Fitting a nanobody to a YtkA-like domain

How can a protein grip a surface that is partly oily and partly charged? This site, on a YtkA-like domain-containing protein from an Acidobacteriaceae bacterium, posed that problem. Its strands and loops mixed valines and tyrosines with glutamates and basic residues, alongside a hydrophobic stretch of helix. A binder had to cover the nonpolar parts without stranding polar groups away from water.

The target sequence was: MKALALLLCAAGILIFQEREGNFVIRFEPKAVLQANAPIPFQITVQDALQKPLIQATVSLQIETADHKDVRVYKAPAIGDGTYMAKPVFPVSGEWNVYVEVHRGGAMTGRTMQFNIPESAAP

The starting nanobody was: QVQLVESGGGLVRTGGSLRLSCAASGSTFKFKTFKWYRQAPGLQREWIATITSTGLILYASSVEGRFTGSRENEETVYLYLNNLEPEDTAVYYCEVILGIGLPSYWGQGTQVTVSS

Residues are numbered sequentially along each chain, with no antibody scheme. All structures and outcomes here were computed, not measured, and each design was judged at its predicted interface.

We began in the binder's CDR2 with T54→W, where threonine lay against target R71. The replacement was predicted to be strongly unfavorable for binding. No reliable complex emerged, perhaps because the rigid indole was too bulky beside the target strand.

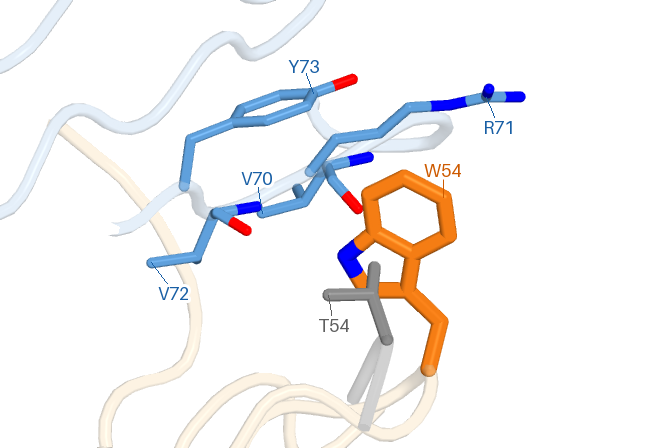
T54→W near target V70, R71, V72 and Y73, with the old side chain gray, the new one orange and target residues blue. The close-ups each come from a single predicted structure, whose polar contacts are dashed; the text counts only contacts that most of the models share.

Next came S53→Y + L56→Y. The serine grazed target V70, while the leucine lay across V72, Y73 and K74. Compared with the running best, still the starting design, this was a far weaker predicted binder. Its placement was uncertain; either ring might have crowded the strand.

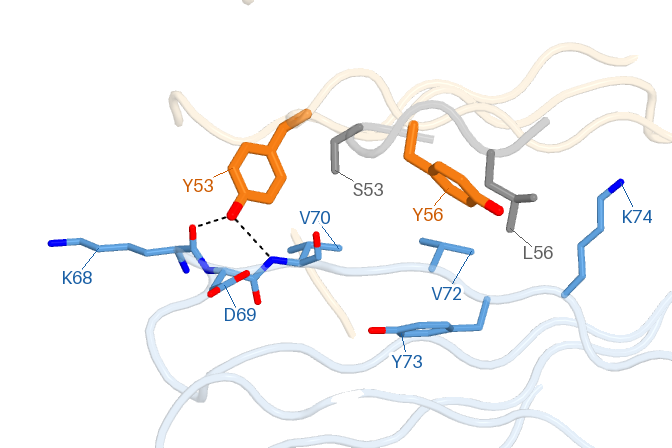
S53→Y + L56→Y near target V70, V72, Y73 and K74.

L58→N changed a CDR2 leucine resting on target K74. The predicted strength of binding shrank sharply, and no dependable arrangement was found. Lysine has a hydrocarbon stem, which a small polar amide would probably cover poorly.

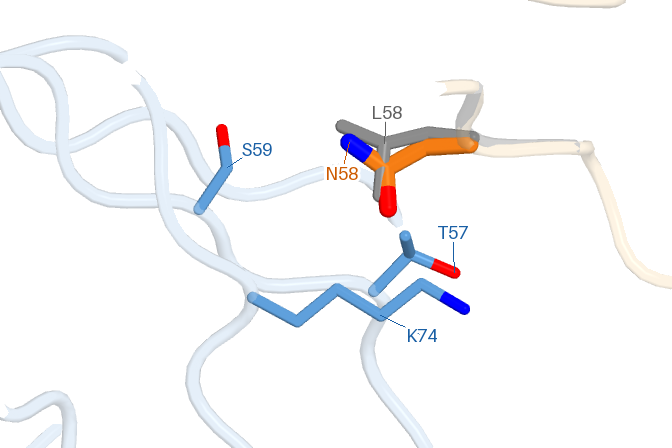
L58→N, laid onto the earlier design's pose, near target T57, S59 and K74.

In CDR3, I100→V shortened an isoleucine that contacted target E63, N96 and Y98 and hydrogen-bonded through its backbone to E63. This was computed to be highly unfavorable. The complex could not be placed with confidence, suggesting that even one carbon mattered to the fit.

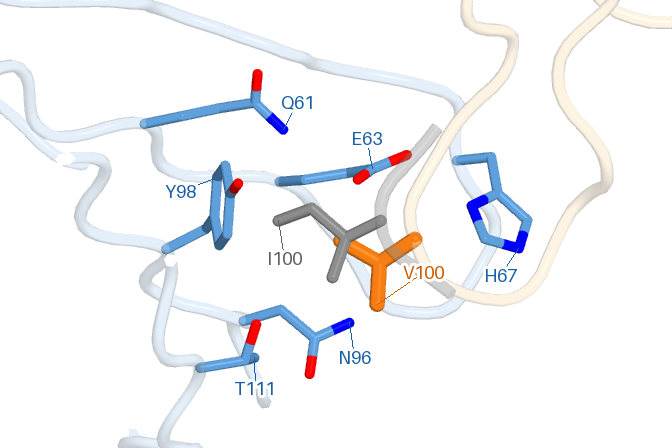
I100→V near target E63, N96 and Y98.

I97→S replaced a CDR3 residue that had no lasting contact with the target. The variant was a stronger predicted binder and became the running best. Serine made no lasting contact either, so the contacts did not explain the gain; an effect on loop shape was one possibility.

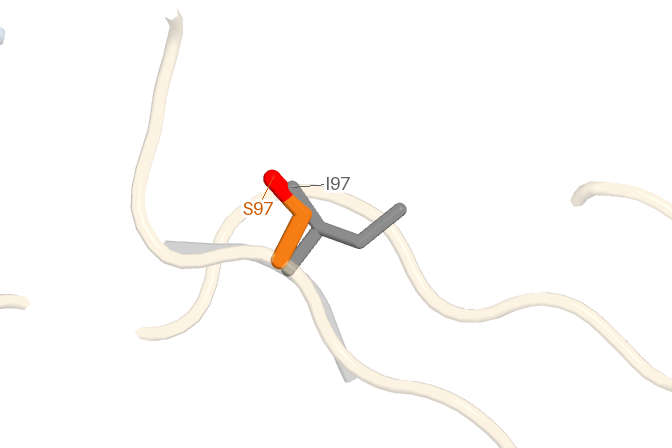
I97→S, with no target residue close enough to be drawn.

With S97 carried forward, we came to K35→R + T52→V. The CDR1 lysine formed a salt bridge with target E100, and the CDR2 threonine touched target V72. Modelled binding strength fell steeply. Both new residues kept those contacts, but binder K32 and R45 lost their hydrogen bonds to the backbones of target H67 and F16, and binder Y37 left target E18. Either replacement may have shifted the whole nanobody.

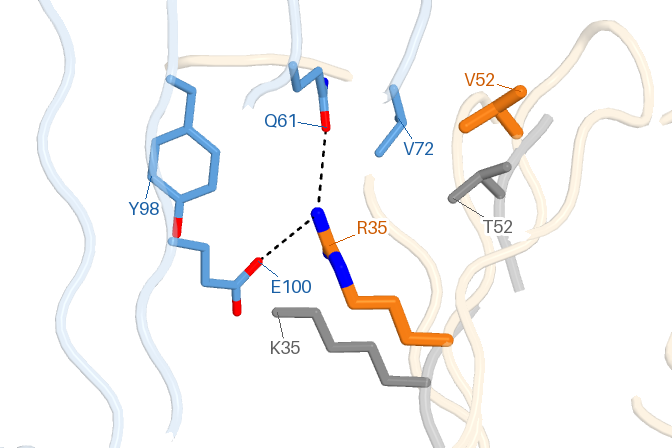
K35→R + T52→V near target Q61, V72, Y98 and E100.

T33→S + T54→Q followed. In the running best, T33 brushed target Q61, and T54 only skimmed V70, R71 and V72. The pair was predicted to favor binding, and both were kept. S33 lightly touched Q61 and V72, while Q54 lay against R71 and hydrogen-bonded to the backbone at V70 and V72. A slender, flexible amide can satisfy a strand's exposed backbone, a plausible advantage over tryptophan, although the two replacements were never separated.

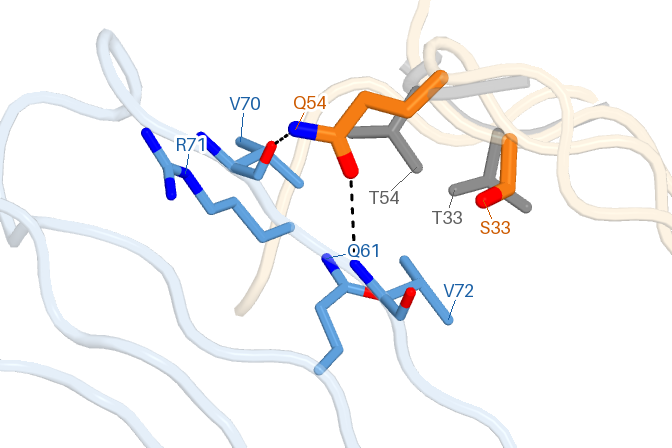
T33→S + T54→Q near target Q61, V70, R71 and V72.

L58→K + S104→M changed the leucine against target K74 and a CDR3 serine with no consistent target contact. This variant was expected to bind far more weakly than the running best, and it gave no trustworthy complex. A lysine beside K74 could suffer charge repulsion, though the methionine might also have contributed.

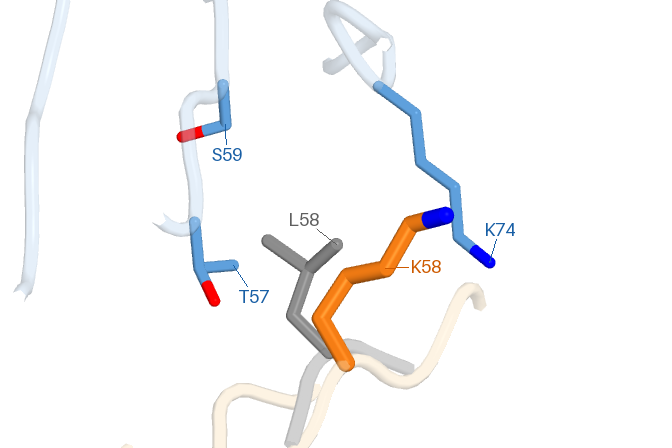
L58→K, laid onto the earlier design's pose, near target T57, S59 and K74.

S33→D put an acid where serine had grazed target Q61 and V72. Predicted binding strength dropped greatly. Aspartate kept those light contacts, and binder K32 even gained a salt bridge with target E63. Perhaps the cost of shielding a carboxylate from water beside a valine outweighed that gain.

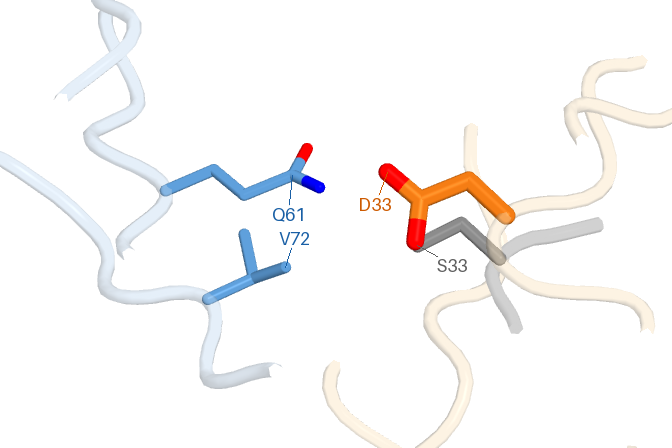
S33→D near target Q61 and V72.

In I57→W + E95→I, the CDR2 isoleucine had just reached target K74, and the CDR3 glutamate had no persistent partner on the target. The combination was modelled as very unfavorable. No credible complex formed, and the sparse original contacts offered no explanation.

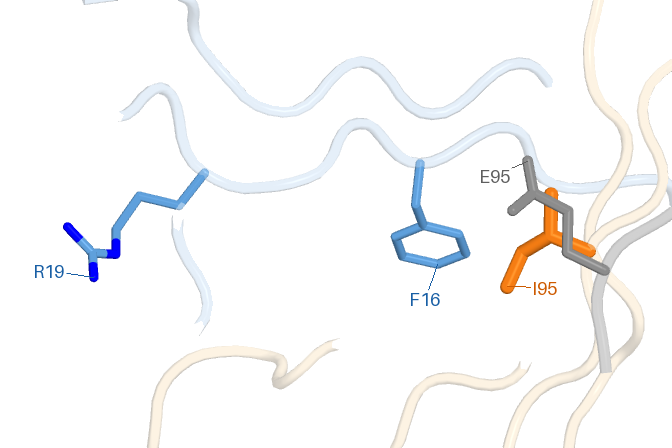
E95→I near target F16 and R19.

I100→Y returned to the isoleucine now nestled among target Q61, E63, N96 and Y98, its backbone still bonded to E63. The variant was a much weaker predicted binder. Its position on the target was unresolved, and a broad ring probably did not fit the space.

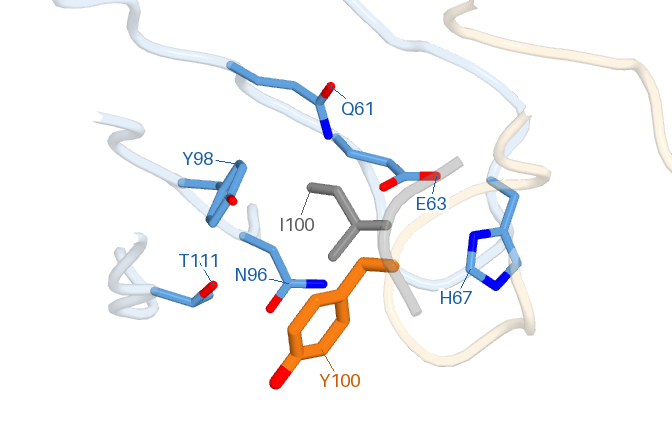
I100→Y near target Q61, E63, N96 and Y98.

L58→H offered target K74 an imidazole in place of the leucine that touched it. Computed binding strength shrank markedly, with no convincing placement. As with asparagine, added polarity seemed a likely cause.

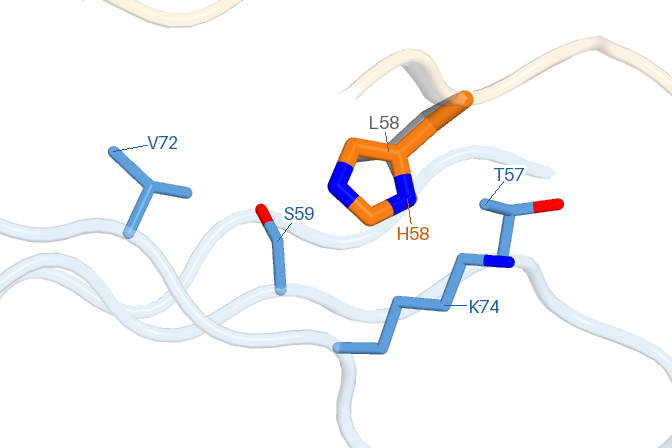
L58→H, laid onto the earlier design's pose, near target T57, S59, V72 and K74.

G99→V added a side chain to a CDR3 glycine in glancing contact with target E63 and H67. This was predicted to be deeply unfavorable, and the complex became uncertain. Glycine permits backbone angles that valine resists, and the loop may have needed them to present I100.

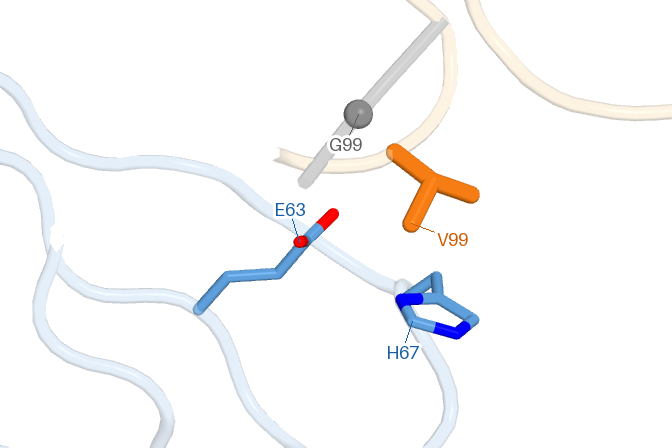
G99→V near target E63 and H67.

I100→L + L102→E altered both the isoleucine among target Q61, E63, N96 and Y98 and the leucine against target H67. The result was a far weaker modelled binder, with no reliable docked structure. Moving the side-chain branch could have spoiled the fit, as could adding a negative charge to a loop near target E63.

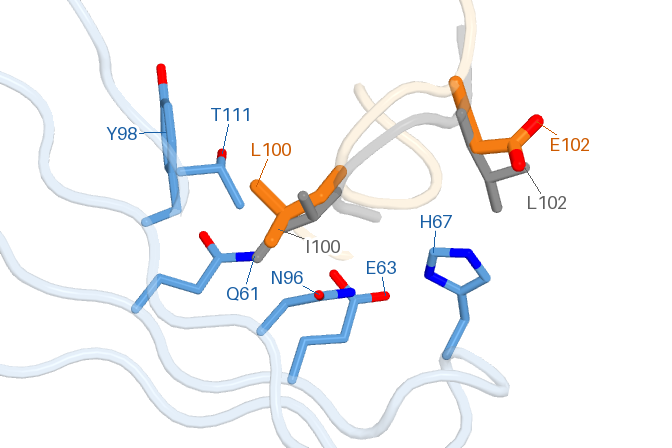
I100→L + L102→E near target Q61, E63, H67 and Y98.

I100→M put an unbranched chain into that same cluster around target E63 and Y98. Expected binding strength declined sharply. Yet methionine kept all the partners and the backbone hydrogen bond, so the contacts did not account for the loss. Together with the earlier variants, this suggested a need for isoleucine's particular shape.

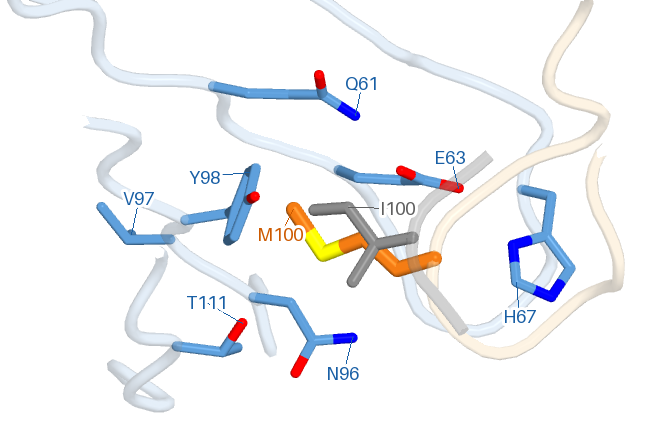
I100→M near target Q61, E63, N96 and Y98.

S33→P + L58→I changed the serine brushing target Q61 and V72 and the leucine on target K74. The pair was computed to be favorable for binding and was kept. P33 settled against V72, while I58 left K74 and lightly touched T57, S59 and V72. Binder F31 took over from K32 against target V70, binder Q39 hydrogen-bonded to the backbone of target I15, and binder I100 lost contact with target Q61.

Proline may have stiffened CDR1 while giving V72 a nonpolar neighbor, but neither replacement could be credited alone. Evidently position 58 did not have to touch K74, so the earlier losses there may have reflected polarity more than that particular contact.

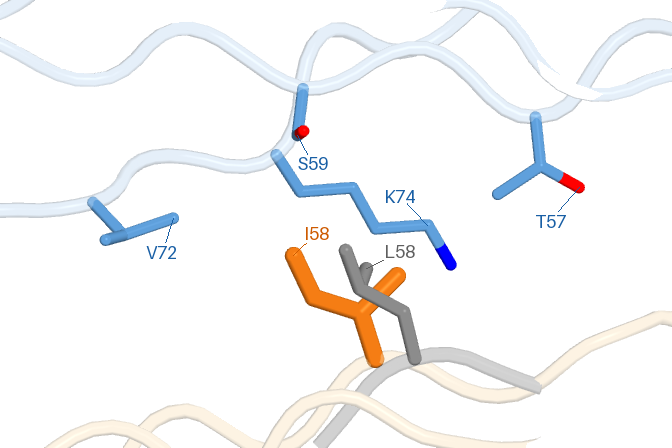
S33→P + L58→I near target T57, S59, V72 and K74.

That variant was the best overall. It carried T33→P + T54→Q + L58→I + I97→S relative to the start, had a confidently modelled interface, and was predicted to bind far better.

Its sequence was: QVQLVESGGGLVRTGGSLRLSCAASGSTFKFKPFKWYRQAPGLQREWIATITSQGLIIYASSVEGRFTGSRENEETVYLYLNNLEPEDTAVYYCEVSLGIGLPSYWGQGTQVTVSS

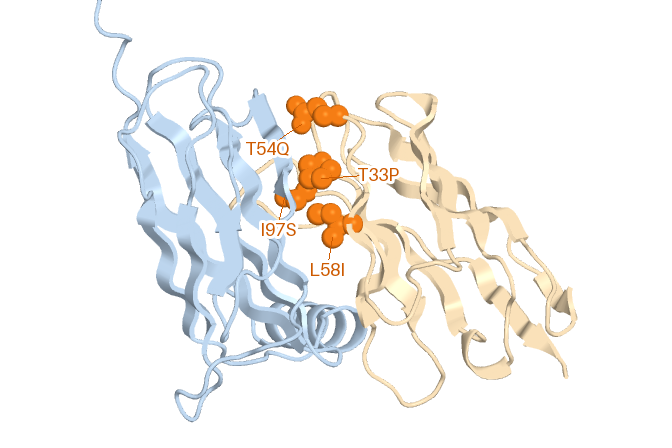
The final complex, with the target pale blue, the binder pale orange and side chains that differ from the start as orange spheres.

What, then, did this target want? Along its strand from V70 to K74, the predictions favored nonpolar cover from binder F31, P33 and L56, with T52 against V72, a flexible amide at 54 to meet the backbone, and an aliphatic residue at 58. In CDR3 they favored serine at 97, glycine at 99 and, most clearly, isoleucine at 100, against target E63, Y98 and T111. Binder L102 stayed against target H67.

The favored design also kept binder K35 paired with target E100 and binder K32 bonded to the backbone of target H67. Its framework took part too, with R45 and Y93 on target F16 and W47 on target T57 and H102, though those positions were never varied.

The predictions argued against large aromatic replacements in CDR2, polar or charged residues at binder position 58, an acid at 33, and every substitute tried for I100. They favored close fit, and keeping or adding a salt bridge was not enough to secure a gain.